Researcher: The target is a Rho termination factor-like N-terminal domain-containing protein from Bacillales, possibly just one domain of it, and the binder is a 94-residue minibinder.

Target sequence: MPMFTANSYLSHKGSLVEPGADVELTEEQAKHLGDKVTPHAAAPEKPLEEKTVAELKAEAKQLEIEGYNDLKKDELVKAISESQK

Starting binder: SKSLKERVREKMNKLRGKLSKVELFVQFLFIFTYELPEEHPVVLSFDYDRLRREPTNKVIEEEFDNVVNQVKFLIGPKEEILDAIEEQKKIILQ

Predicted complex (target, then binder):
Amino acid sequence: MPMFTANSYLSHKGSLVEPGADVELTEEQAKHLGDKVTPHAAAPEKPLEEKTVAELKAEAKQLEIEGYNDLKKDELVKAISESQK
Amino acid sequence: SKSLKERVREKMNKLRGKLSKVELFVQFLFIFTYELPEEHPVVLSFDYDRLRREPTNKVIEEEFDNVVNQVKFLIGPKEEILDAIEEQKKIILQ
């Protein structure tokens, strides 16, 4: 069952959950709560393979990957994946 | 055996006269979410900071409305469950 950080006060199974605390929620509970919880694992926006070379280079620059500007798409995907371990 | 409304009522009655209205509202939420059966694993959000800052009947009533809306969304407008909420709302706000 996925873990979330509470952004508000919650009542969960007879107990108080304070803002900043961890809480285990089903996907349905989290959907209802919306912005009142933040997932611990960010949902991936789209697969790296579906991103453009320009998007991948921007991510590589943010991750401070050396030589990113000379990399082909598949090389960028691999380098970004390795740095995010 | 005992209905949800009866189980909540019994636990809330032990607290009456000992707690403020805001404290009773918060205890109601804990008791209610504890007493709901496991097929209805309800998690409720509430604005505790506002309740503590402005502990008026109006603010408490608005938070009860928020609770009702959340319950209807999560498990539907089940009369038995909504009646348990409404009973305690009337008692706390009288």
């Amino acid at each position: 069952m996925p873990m979330f950080t509470a952004n508000s006060y919650l009542s969960h199974k007879g107990s108080l959950v304070e803002p900043g605390a961890d809480v285990e929620l089903t996907e349905e509970q989290a959907k209802h709560l919306g912005d009142k919880v933040t997932p611990h694992a960010a949902a991936p926006e789209k697969p790296l393979e579906e991103k453009t070379v320009a998007e991948l280079k921007a991510e590589a620059k943010q991750l401070e990957i050396e030589g990113y500007n000379d990399l082909k798409k598949d090389e960028l995907v691999k380098a970004i994946s390795e740095s995010q371990k | 055996s005992k209905s949800l409304k009866e189980r909540v009522r019994e636990k809330m009655n032990k607290l009456r006269g000992k707690l403020s209205k805001v404290e009773l509202f918060v205890q109601f939420l804990f008791i209610f979410t504890y007493e709901l059966p496991e097929e209805h694993p309800v998690v409720l959000s509430f604005d505790y900071d506002r309740l503590r800052r402005e502990p008026t009947n109006k603010v408490i009533e608005e938070e009860f409305d928020n609770v009702v809306n959340q319950v209807k969304f999560l498990i539907g407008p089940k009369e038995e469950i909504l009646d348990a909420i409404e009973e305690q709302k009337k008692i706390i706000l009288q």

Where do they meet?

Modeller: The target site runs from Ser8 to Leu16 through strands and loops, and also includes Leu25, Lys36 and the helical residues Gln29, His32 and Leu33. The binder faces it with helices 2, 3 and 4 and the loop after helix 2. All structures and outcomes here are computed, with none measured by experiment.

Researcher: Each round makes a substitution in the running best binder, initially the starting design. What does Val43Ser do in the loop?

Modeller: Predicted binding is essentially unchanged, so valine stays. Valine nestles among target Leu10, His12, Leu25, Gln29 and Leu33, whereas serine touches only His12 and hydrogen-bonds to it. That bond, with added packing by binder Phe46 and Tyr48, may offset the lost hydrophobic contact.

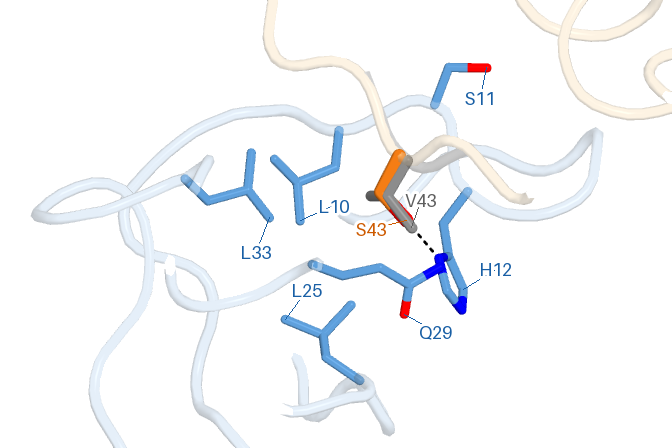
Val43Ser, with the old side chain gray, the new one orange, and target residues including Leu10, His12 and Leu33 blue. Only one of the repeated predictions is pictured each time, with dashes for its possible hydrogen bonds; the text goes by what most predictions agree on, which may be fewer bonds.

Researcher: And Phe30Met, in helix 2?

Modeller: Predicted binding is greatly improved, and this becomes the running best. Both side chains lie against target Ser11, Gly14, Ser15 and Leu16, and binder Val43 loses touch with target Leu33, so the contacts do not explain the gain. Flexible methionine may follow this surface better than a rigid ring.

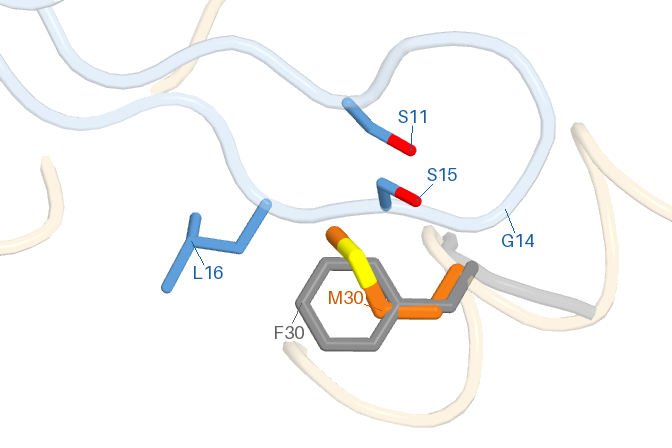
Phe30Met beside target Ser11, Gly14, Ser15 and Leu16.

Researcher: What about Asp49Leu, in helix 3?

Modeller: It reduces predicted binding, so aspartate remains. Aspartate only grazes target Tyr9, while leucine rests against it. The added contact does not account for the decline, though aspartate might suit this part of the binder's own fold better.

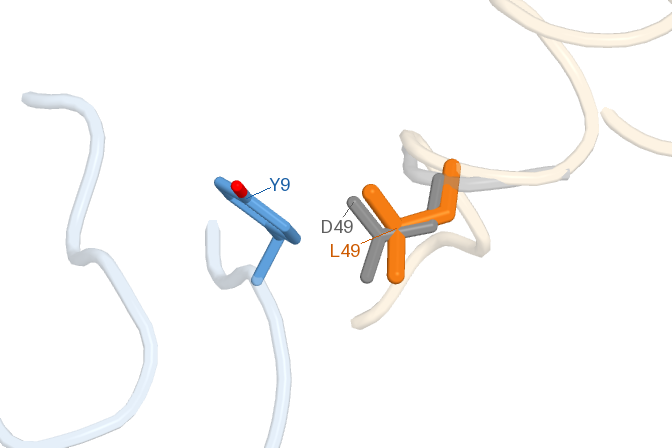
Asp49Leu beside target Tyr9.

Researcher: How does its neighbour respond to Tyr48Thr?

Modeller: Predicted binding is sharply reduced. Threonine still touches target Tyr9, as tyrosine does, but binder Arg52 loses its hydrogen bond to that residue. Binder Met30 also trades packing against target Ser11 for a backbone hydrogen bond. The Tyr48 ring, which is kept, may help align target Tyr9 with binder Arg52.

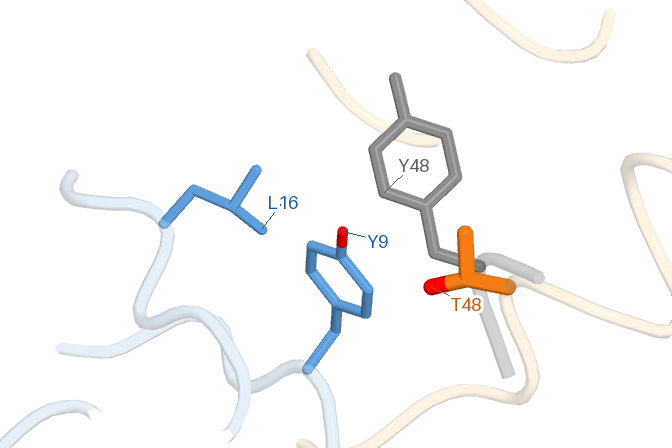
Tyr48Thr with target Tyr9 and Leu16.

Researcher: What happens with Leu29Arg, in helix 2?

Modeller: There is a large reduction in predicted binding, and leucine stays. Leucine hydrogen-bonds to target Ser11 through its backbone. Arginine also bonds to Ser11, but binder Thr33 loses its own bond there, and binder Phe46 parts from target Leu10. The long, charged side chain probably disturbs the surrounding fit.

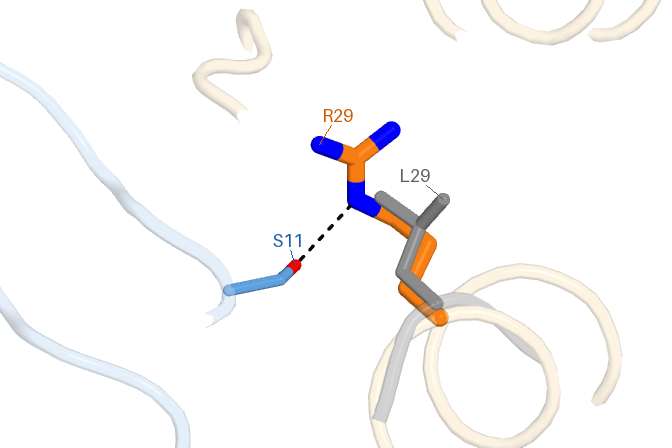
Leu29Arg next to target Ser11.

Researcher: And Phe46Met, in the loop?

Modeller: Predicted binding is reduced. The backbone hydrogen bond and packing with target Tyr9 survive, but methionine lacks phenylalanine's contacts with target Leu10 and Leu16. The broad ring seems better able to span this hydrophobic patch, and it is retained.

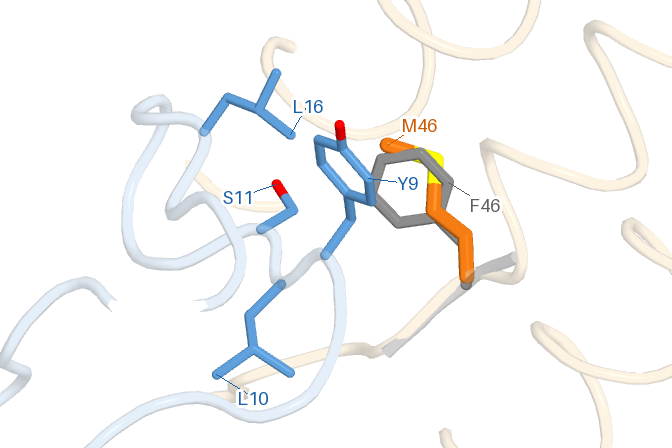
Phe46Met with target Tyr9, Leu10, Ser11 and Leu16.

Researcher: What does Tyr34Lys do in helix 2?

Modeller: It leaves predicted binding about the same and is not carried forward. Tyrosine skims target Lys13 and Gly14, while lysine settles against Gly14. This looks like a peripheral position where the ring contributes little.

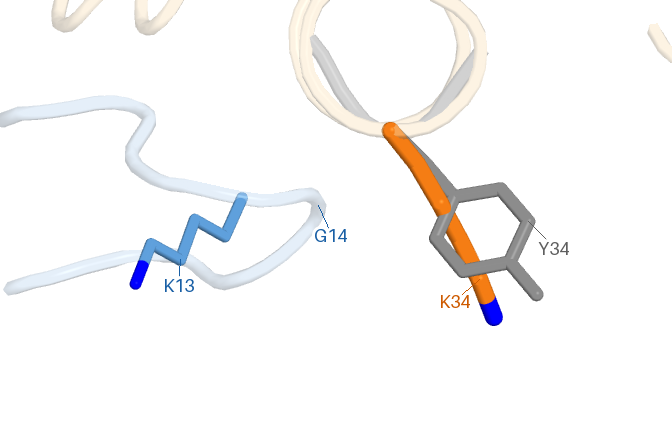
Tyr34Lys near target Lys13 and Gly14.

Researcher: And Tyr34Thr at the same position?

Modeller: Here predicted binding is reduced, so tyrosine stays. Threonine replaces the glancing contacts with a hydrogen bond to the backbone of target Gly14, but binder Thr33 loses its packing against target Ser11. Threonine branches close to the backbone, which helices tend to disfavor, and may unsettle its neighbour.

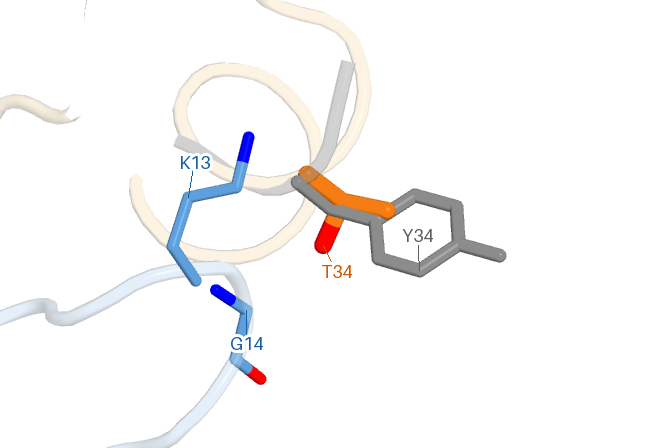
Tyr34Thr near target Lys13 and Gly14.

Researcher: In helix 4, what comes of Leu74Phe?

Modeller: Predicted binding is improved, and Phe74 joins Met30 in the running best. Like leucine, phenylalanine leans on target His32. Binder Gln70 loses its contacts with His32, binder Val43 regains target Leu33, and binder Met30 switches from packing to a backbone hydrogen bond with target Ser11. The gain may reflect this wider settling.

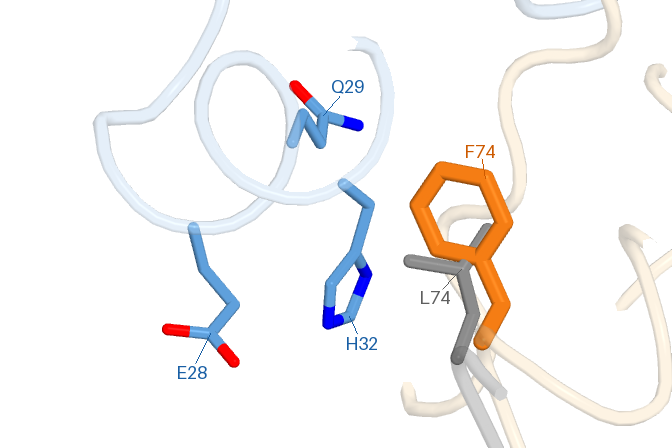
Leu74Phe with target Glu28, Gln29 and His32.

Researcher: How does Val43Phe fare in that design's loop?

Modeller: It reduces predicted binding, and valine is kept. Phenylalanine retains valine's partners and also reaches target Val23. However, binder helix 2 rearranges its hydrogen bonds, Met30 loses target Leu16, and binder Phe46 loses target Leu10. The ring may be too bulky to fit without displacing other parts of the binder.

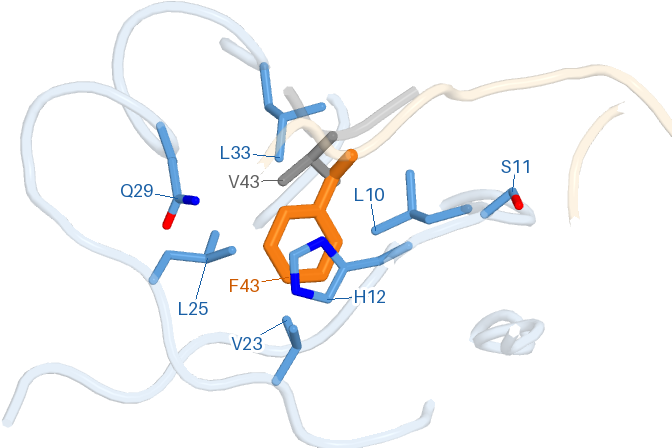
Val43Phe among target residues including Leu10, His12, Val23, Leu25 and Leu33.

Researcher: What about Phe74Asn?

Modeller: Predicted binding is effectively unchanged, so Phe74 stays. Asparagine keeps the contact with target His32 and adds a hydrogen bond to it. A small polar side chain can apparently stand in for the ring.

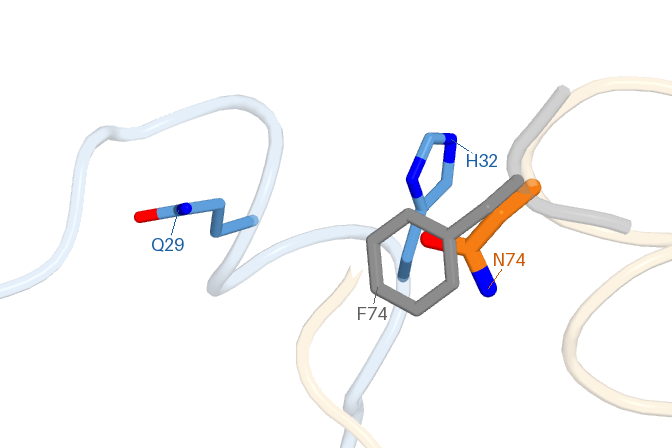
Phe74Asn beside target Gln29 and His32.

Researcher: Back in the loop, what does Phe46His do?

Modeller: The substitution reduces predicted binding and is dropped. Like methionine, histidine keeps the backbone bond and packing with target Tyr9 but loses Leu10 and Leu16. Hydrogen bonds from binder Leu29, Met30 and Thr33 to target Serine 11 also disappear. A smaller, more polar ring seems a poor match for the leucines.

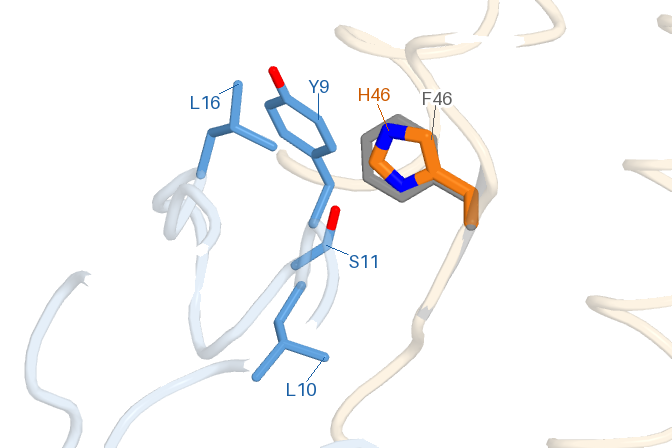
Phe46His with target Tyr9, Leu10, Ser11 and Leu16.

Researcher: And Met30Tyr, in helix 2?

Modeller: Predicted binding is reduced, so methionine remains. Tyrosine still covers target Gly14, Ser15 and Leu16, but the backbone hydrogen bond to Ser11 is lost. With phenylalanine also ranking below methionine, aromatic bulk appears to fit less well here.

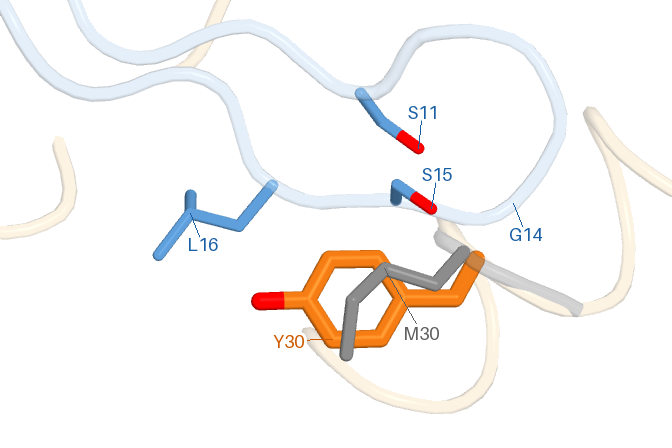
Met30Tyr beside target Ser11, Gly14, Ser15 and Leu16.

Researcher: What is the effect of Phe74Arg?

Modeller: Predicted binding holds about level, and the running best stands. Arginine lies against target His32 as phenylalanine does. Since asparagine also matches phenylalanine, the advantage over leucine is unlikely to depend on an aromatic ring.

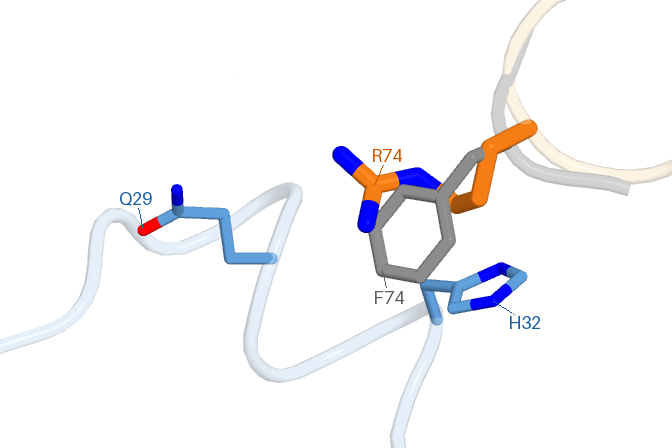
Phe74Arg beside target Gln29 and His32.

Researcher: How about Tyr34Gln?

Modeller: It leaves predicted binding essentially unchanged and is not adopted. Glutamine, like tyrosine, only brushes target Lys13 and Gly14, which fits a position at the edge of the interface.

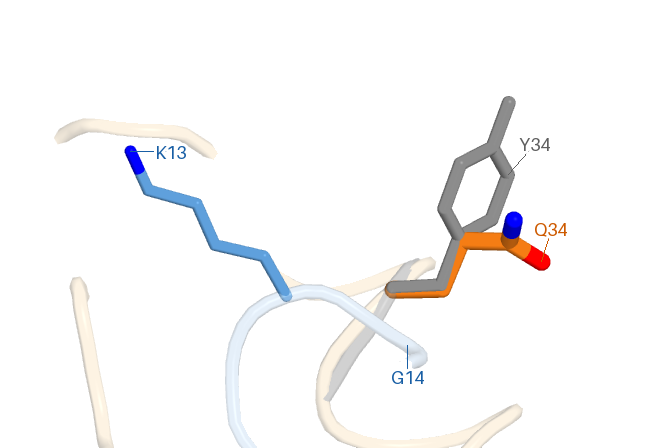
Tyr34Gln near target Lys13 and Gly14.

Researcher: And Tyr48Ile, in helix 3?

Modeller: Predicted binding is greatly reduced, so tyrosine stays. In this running best, tyrosine touches target Tyr9 and Leu16, while isoleucine reaches only Tyr9. Binder Met30 loses its backbone bond to target Ser11 and, as with threonine, binder Arg52 loses its bond to target Tyr9. Shorter, branched side chains seem unable to support that arrangement around Tyr9.

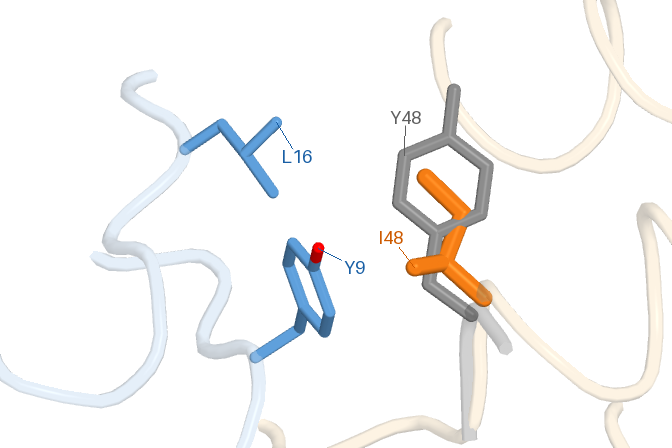
Tyr48Ile with target Tyr9 and Leu16.

Researcher: What does Phe73Asp do in helix 4?

Modeller: It improves predicted binding and enters the running best. Phenylalanine rests against target His32, whereas aspartate hydrogen-bonds to it. A carboxylate is a good acceptor for a histidine NH, so this polar pairing plausibly outweighs the lost packing.

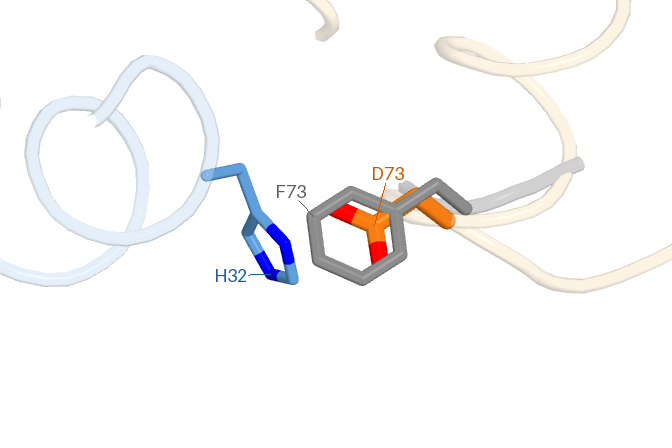
Phe73Asp next to target His32.

Researcher: Which design ranks highest overall?

Modeller: The one carrying Phe30Met+Phe73Asp+Leu74Phe. Its predicted binding is greatly improved over the start, and its interface is modelled with confidence.

Final binder: SKSLKERVREKMNKLRGKLSKVELFVQFLMIFTYELPEEHPVVLSFDYDRLRREPTNKVIEEEFDNVVNQVKDFIGPKEEILDAIEEQKKIILQ

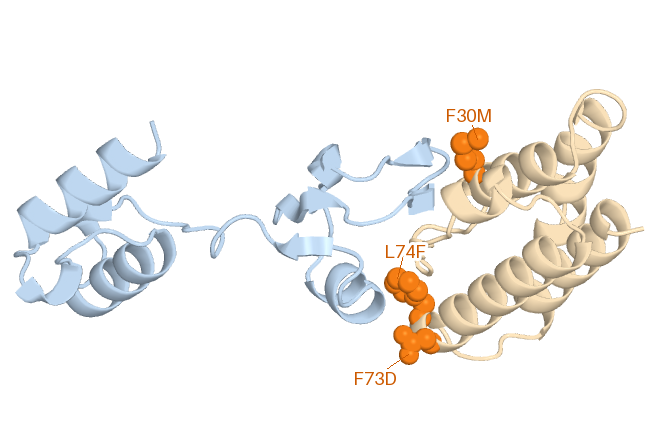
The whole final complex, with the target pale blue, the binder pale orange, and side chains that differ from the start as orange spheres.

Researcher: What does this target want from a binder, then?

Modeller: The predictions favor a binder loop whose Leu44 and Phe46 pair backbone to backbone with target Ser11 and Tyr9, respectively, while helix 2 adds hydrogen bonds to Ser11. Around these, they favor binder Phe46 spanning target Tyr9, Leu10 and Leu16, binder Tyr48 and Arg52 holding target Tyr9, and flexible Met30 along target Gly14 to Leu16. Binder position 43 suits a small side chain, either valine or serine. Facing target His32, a hydrogen-bond acceptor such as aspartate is preferred at binder position 73, while phenylalanine, asparagine and arginine do about equally well at 74.

On the binder, the predictions argue against aromatic rings at 30 and 43, methionine or histidine at 46, short branched residues at 48, arginine at 29, leucine at 49, and threonine at the otherwise tolerant 34. An added contact is no guarantee of better predicted binding, especially when neighbouring contacts are lost along with it.